# A helical minibinder against a pentatricopeptide repeat protein

The starting design was an 87-residue minibinder that laid its second and third helices against a pentatricopeptide repeat-containing protein from Brassicaceae. All structures here are predictions, and each effect on binding was judged from a computed assessment of the interface, never measured.

Target: MVDKGFVPGSNCFNNLLTFVVGSSSFNQWWCFFNERQSKVVLDVYSFGIVIKGCCEAGEIEKSFDLLVELREFGFSPNVVIYTTLIDGCCKKGEIEKAKDLFFEMGKFGLVANEWTYTVLIHGLFKNGIKKQGFEMYEKMQEDGVFPNLYTVLITV

Starting design: SNRSRRKLRRAIELLREQRDLPAGVREALRRLARRLQEVADEAGDSPEDMEYIEAGLRKGKHVVQNLARIAREMGAEIPQELLDVFN

In silico complex, binder last:
């Protein structure tokens, strides 16, 4: 596609970033990422890796800061990034933030998939908000996304 | 209202009898039976209790409809009698 002029965001950096995030403490890889951020070409996948890493570490505020940065770089979040953030919020007990993200996805024309619905449904049930969990299960089907067996099992 | 309670008891019975279905579908049916049994145990005889039973049956209908589709995708059939008890 691009013979010269553009090199897409570094696949080598994203591979290294994935390894470092998976094998280091949060403080170590967070420092690594921030020290190198201005020295490499980032892409949506770079932000996806570190957003996921922040969510897994329970660093939700930092994951939202990265979402802001992603947009300042001129990127738009994809369904994977939104779903990752929704899951992180649910695991932290920040259900209203998770619901706000789900609404925001739709506002920007992104179509929630089975994974997105299931993450939110699971989060609602785990946080004791069972009525809204079942309402989201019903909405999933109204939106043409049919639950698989796992989604039914977490709903019952 | 006595009709709702009889319907609920019949639904629970049918959910528990299912044998020749994929293991995941059977587990989902057993969990639903447990949830509906909780509704039956908690509900008294007031009009509010009858609505609680009916709400449980409506949720159960939705779950069984999805399990019927899932079972069919796995090459199995949920008996029509089980689907019908929620109507």
């Amino acid at each position: 596609m691009v013979d010269k002029g553009f090199v897409p965001g570094s696949n080598c950096f994203n591979n290294l970033l994935t390894f470092v995030v998976g094998s280091s403490s949060f403080n170590q890889w967070w420092c690594f990422f921030n020290e190198r951020q201005s020295k490499v070409v980032l892409d949506v996948y770079s932000f996806g890796i570190v957003i996921k890493g922040c969510c897994e570490a329970g660093e939700i505020e930092k994951s939202f800061d990265l979402l802001v940065e992603l947009r300042e770089f001129g990127f738009s979040p994809n369904v994977v990034i939104y779903t990752t953030l929704i899951d992180g919020c649910c695991k932290k007990g920040e259900i209203e933030k998770a619901k706000d993200l789900f609404f925001e996805m739709g506002k920007f024309g992104l179509v929630a998939n089975e994974w997105t619905y299931t993450v939110l449904i699971h989060g609602l049930f785990k946080n004791g908000i069972k009525k809204q969990g079942f309402e989201m299960y019903e909405k999933m089907q109204e939106d043409g996304v049919f639950p698989n067996l796992y989604t039914v099992l977490i709903t019952v | 209202s006595n009709r709702s309670r009889r319907k609920l008891r019949r639904a629970i019975e049918l959910l528990r009898e299912q044998r020749d279905l994929p293991a995941g579908v059977r587990e989902a049916l057993r969990r639903l039976a447990r949830r509906l049994q909780e509704v039956a145990d908690e509900a008294g005889d007031s009009p509010e209790d009858m609505e609680y039973i009916e709400a449980g049956l409506r949720k159960g209908k939705h779950v069984v409809q999805n399990l019927a589709r899932i079972a069919r995708e796995m090459g199995a059939e949920i008996p029509q009698e089980l689907l019908d008890v929620f109507n």

Below, residues numbered above 100 belong to the target and all others to the binder. Helix 2 rested on L153 and V156 at the end of the target chain. Helix 3 ran from F134, past Y137 and Q141, to the loop around P147. Each mutant was built on the running best and compared with it.

## The two contact helices

The first mutant was V25A+R31H, both in helix 2. V25 only grazed L149, whereas R31 lay against L153 and V156 and hydrogen-bonded to the L153 backbone. Predicted affinity fell sharply, and no reliable binding mode emerged. Histidine may be too short to replace arginine here, although V25A could have contributed.

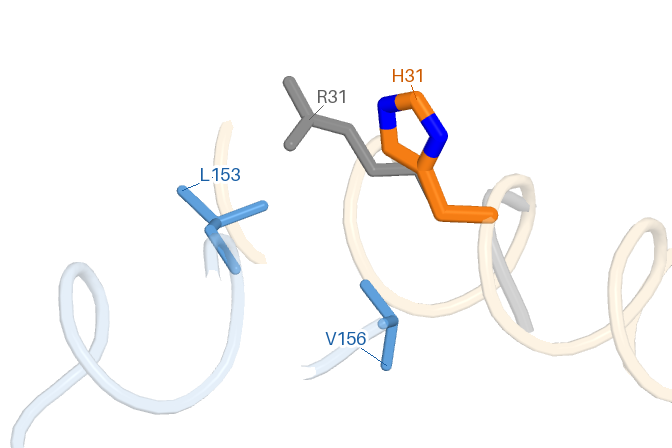
R31H beside target L153 and V156, with the old side chain gray, the new one orange and target residues blue. Dashes in these pictures mark polar contacts in a single prediction; some don't hold up in repeat predictions, and the text doesn't count them.

H62Y+N66D changed helix 3, where H62 touched F134, and N66 hydrogen-bonded to Y137 and Q141 while resting on P147. This mutant was superior by the score and became the running best. Y62 reached E138 as well as F134, and D66 kept all of asparagine's contacts. The larger ring may have covered more surface, or the carboxylate may have accepted stronger hydrogen bonds.

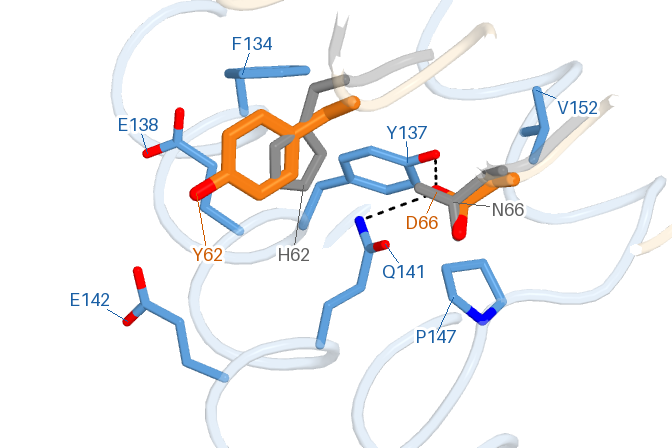
N66D and H62Y among target F134, Y137, E138, Q141 and P147.

A28M+K59M altered both helices. A28 now only skimmed L149, V152, L153 and V156, while K59 leaned on F134. The pair was predicted to be severely damaging. Yet M28 packed against V152 and L153, M59 added Y137 and T155, and R35 and E38 gained contacts. Meanwhile, R31 lost its backbone hydrogen bond, E27 left L153 and Y62 left F134. Extra bulk at position 28 may have shifted the helices.

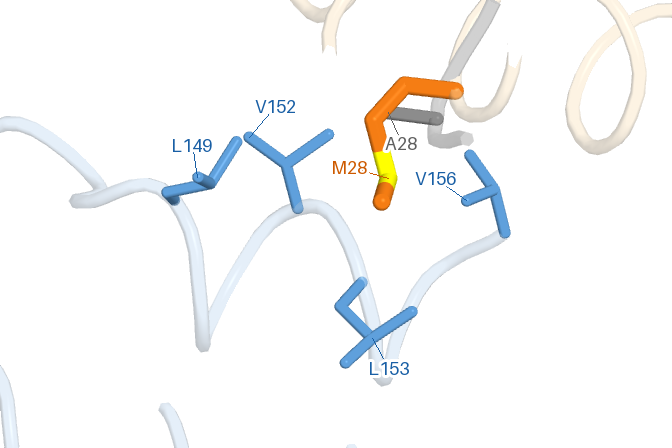
A28M beside target L149, V152, L153 and V156.

R31V+R69W replaced two arginines that hydrogen-bonded to the target backbone, R31 at L153 and R69 at P147. R69 also lay against F146. The mutant was far inferior by the score and could not be placed with confidence. Losing both polar anchors is a plausible cause.

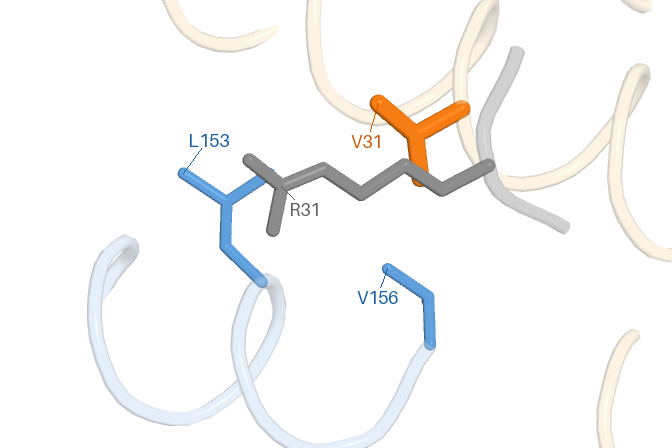
R31V next to target L153 and V156.

In Y62W+R69S, the tyrosine had covered F134 and E138, and the arginine had held F146 and P147. This combination was expected to hurt binding badly, and its position on the target was uncertain. Serine probably could not reach the loop, and tryptophan may have been too large.

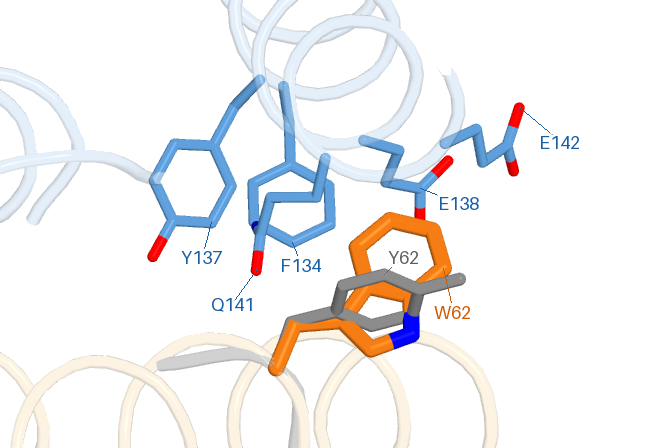
Y62W overlaid on the earlier design's pose, near target F134, Y137, E138 and Q141.

A28W+R31V changed the alanine facing L153 and the arginine bonded to that residue's backbone. Predicted affinity dropped steeply, with no dependable pose. Tryptophan may have crowded the site, and valine has no side-chain donor to replace the hydrogen bond.

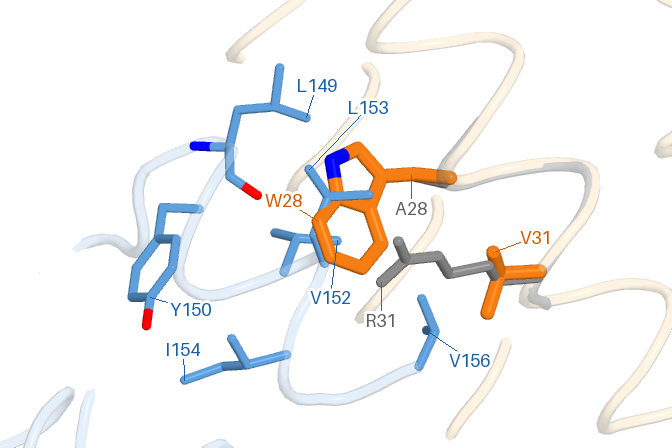
A28W and R31V overlaid on the earlier design's pose, by target L149, V152, L153 and V156.

E27V+Y62L replaced a glutamate resting on L153 and the tyrosine over F134 and E138. These mutations were predicted to be advantageous and were carried forward. V27 kept the L153 contact, and L62 touched F134, Y137, E138 and Q141, although L32 loosened from V156. Valine is a natural nonpolar partner for L153, and leucine may have fitted the target helix better than a flat ring, but their contributions were not separated.

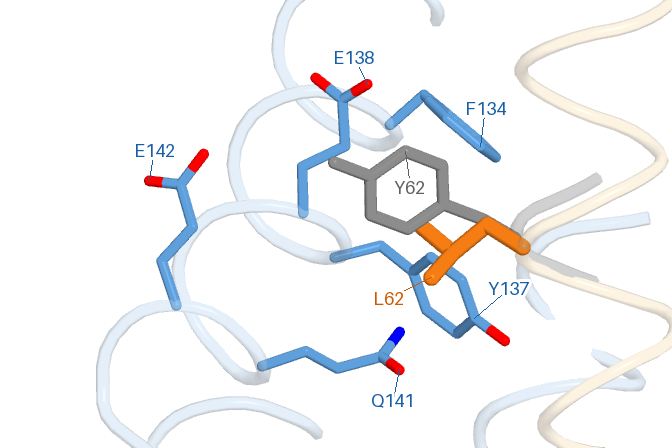
Y62L against target F134, Y137, E138 and Q141.

## Around V156 and the P147 loop

L32M+R35Y involved a leucine that brushed V156 and an arginine that hydrogen-bonded to its backbone. The pair was predicted to be tolerated, with essentially no change, so the running best stayed. M32 remained peripheral, and Y35 made no lasting contact. That hydrogen bond therefore seemed dispensable in this design.

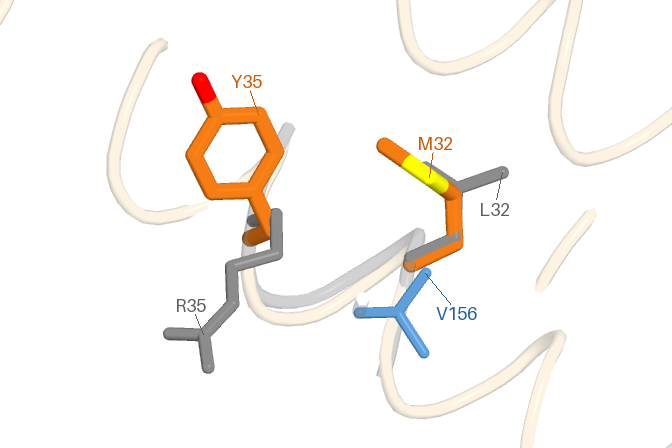
R35Y and L32M near target V156.

R31H+D66F altered the arginine bonded to L153 and the aspartate bonded to Y137 and Q141. It was predicted to diminish binding greatly, and no trustworthy complex was obtained. Phenylalanine cannot make aspartate's hydrogen bonds, but R31H had already appeared in a poor mutant and might alone account for the result.

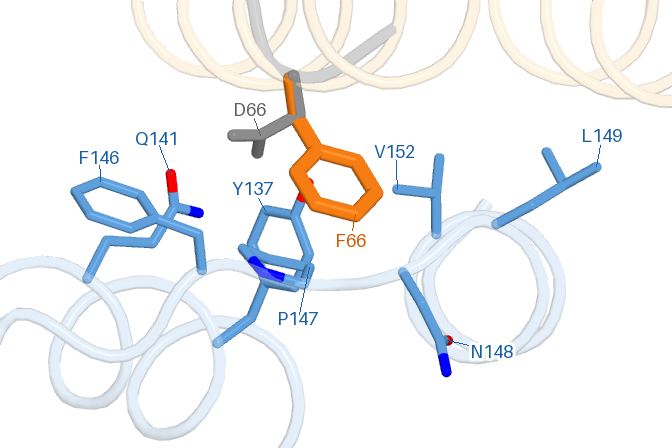
D66F overlaid on the earlier design's pose, near target Y137, Q141 and P147.

A28W+I70V enlarged the alanine near L153 and shortened the isoleucine lying on N148 and L149. The mutant was much inferior by the score, with its placement unresolved. Tryptophan is the likelier culprit, since I70V removes only one carbon.

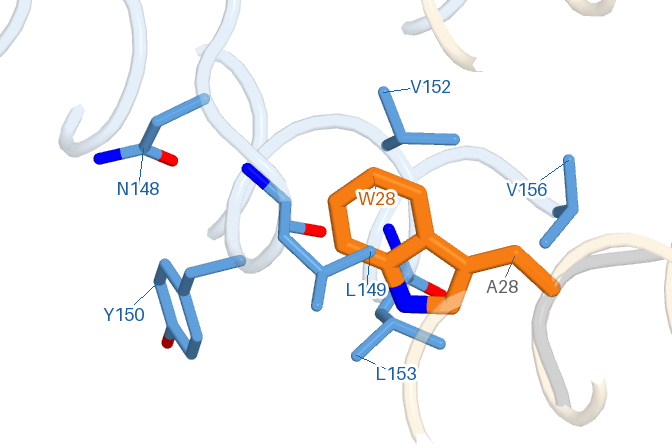
A28W overlaid on the earlier design's pose, beside target L149, V152, L153 and V156.

## The face around F134 and Y137

L62I+D66Y changed the leucine spanning F134 to Q141 and the aspartate bonded to Y137 and Q141. Predicted affinity fell heavily, and the binder found no convincing orientation. An aromatic ring may not fit the polar site at position 66, and isoleucine's branching near the backbone could also have disturbed packing.

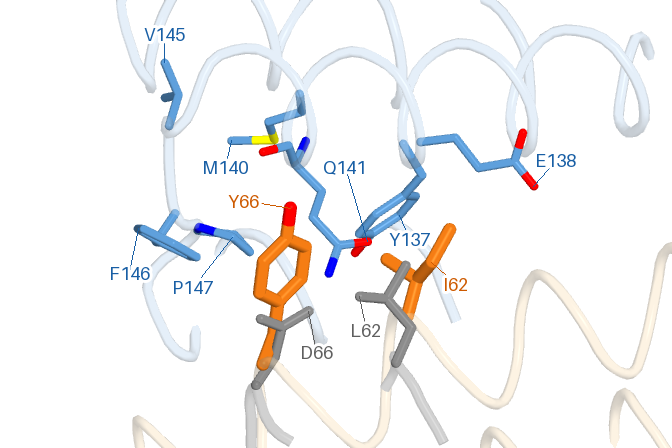
D66Y and L62I overlaid on the earlier design's pose, near target Y137, E138, Q141 and P147.

L32F+L62F replaced two leucines, one at the edge of V156 and the other touching F134, Y137, E138 and Q141. The change was expected to hurt binding. F32 settled on V156 and A28 on L153, but V27 lost L153 and F62 retained only E138. The rigid ring apparently followed this surface less closely than leucine.

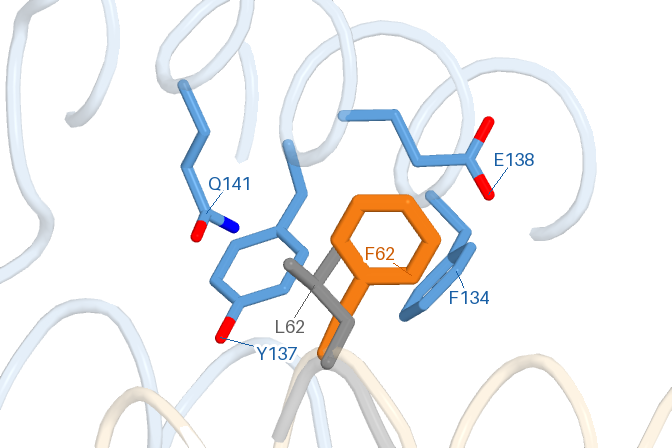
L62F beside target F134, Y137, E138 and Q141.

Y52L+K59Y changed helix 3, where Y52 had no persistent target contact and K59 touched only F134. It was predicted to boost binding and became the running best. L52 met K131 and F134, while Y59 lay against F125, F134 and Y137 and hydrogen-bonded to the T155 backbone. R35 gained F125 and F134 and A28 gained L153, although L62 lost F134 and R69 lost F146. Fuller burial of the aromatic patch probably helped, with either mutation possibly responsible.

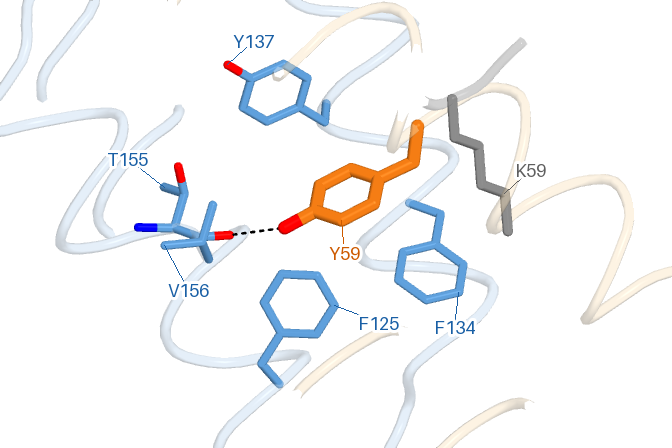
K59Y among target F125, F134, Y137, T155 and V156.

## Helix 2 and its neighbors

In A28K+R35V, the alanine had rested on L153, and the arginine had touched F125, F134 and V156, bonding to the V156 backbone. The mutant was predicted to be strongly damaging. K28 packed against L149, V152 and L153 and hydrogen-bonded to the backbones of the first two, but V27 lost L153 and V35 kept only F134. Burying lysine's charge may have been costly, as may losing arginine's newly broadened contacts.

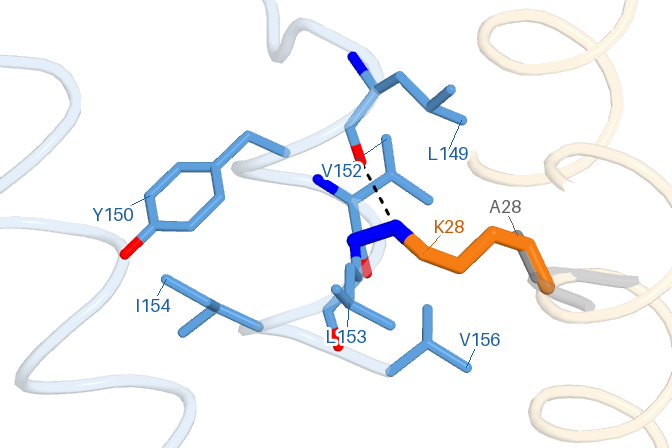
A28K beside target L149, V152, L153 and V156.

A28F+G56F put rings in place of the alanine on L153 and a helix 3 glycine that grazed F134. Predicted affinity fell a long way, and no credible pose remained. Either ring could have held the binder away from the target.

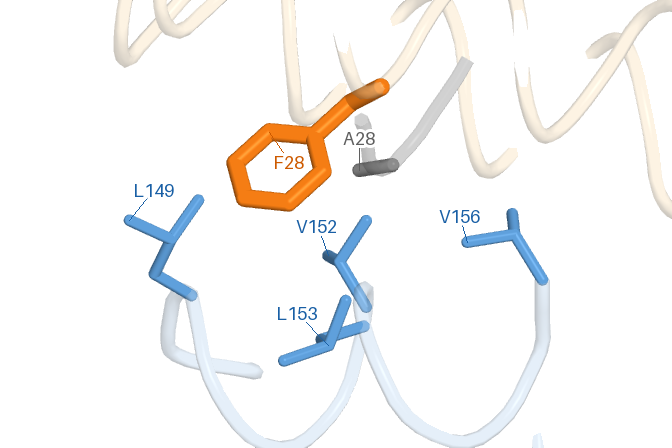
A28F near target L149, V152, L153 and V156.

## What the target favors

The overall best design carried E27V+Y52L+K59Y+H62L+N66D. It was far superior to the start by the score, and its interface was modelled with confidence.

Final design: SNRSRRKLRRAIELLREQRDLPAGVRVALRRLARRLQEVADEAGDSPEDMELIEAGLRYGKLVVQDLARIAREMGAEIPQELLDVFN

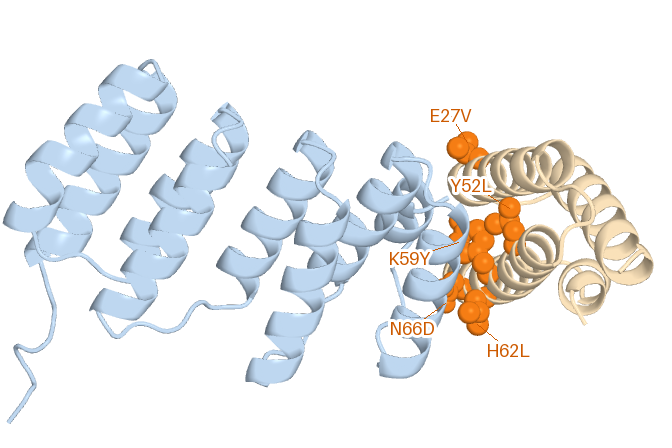
The final complex, with the target pale blue, the binder pale orange and side chains that differ from the start as orange spheres.

The predictions favor covering the target's F125, F134 and Y137 patch with tyrosine at binder position 59, supported by leucines at 52 and 62. Position 66 suits a small polar residue, such as aspartate, that can hydrogen-bond to Y137 and Q141. Nonpolar V27, V63, L67 and I70 cover the stretch from N148 to V156, while R31 and R69 supply long donors to the target backbone. At the rim, the final model pairs E38 and E42 with K130, E51 with K131 and R58 with E138, although these salt bridges were not tested directly.

Because mutations always came in pairs, the cautions rest on recurring patterns. Every mutant that enlarged A28, replaced R31 or R69, or put a ring at position 66 had much poorer predicted binding, even where new contacts formed. The predictions favor keeping position 28 small, retaining both arginines and avoiding bulk at 66.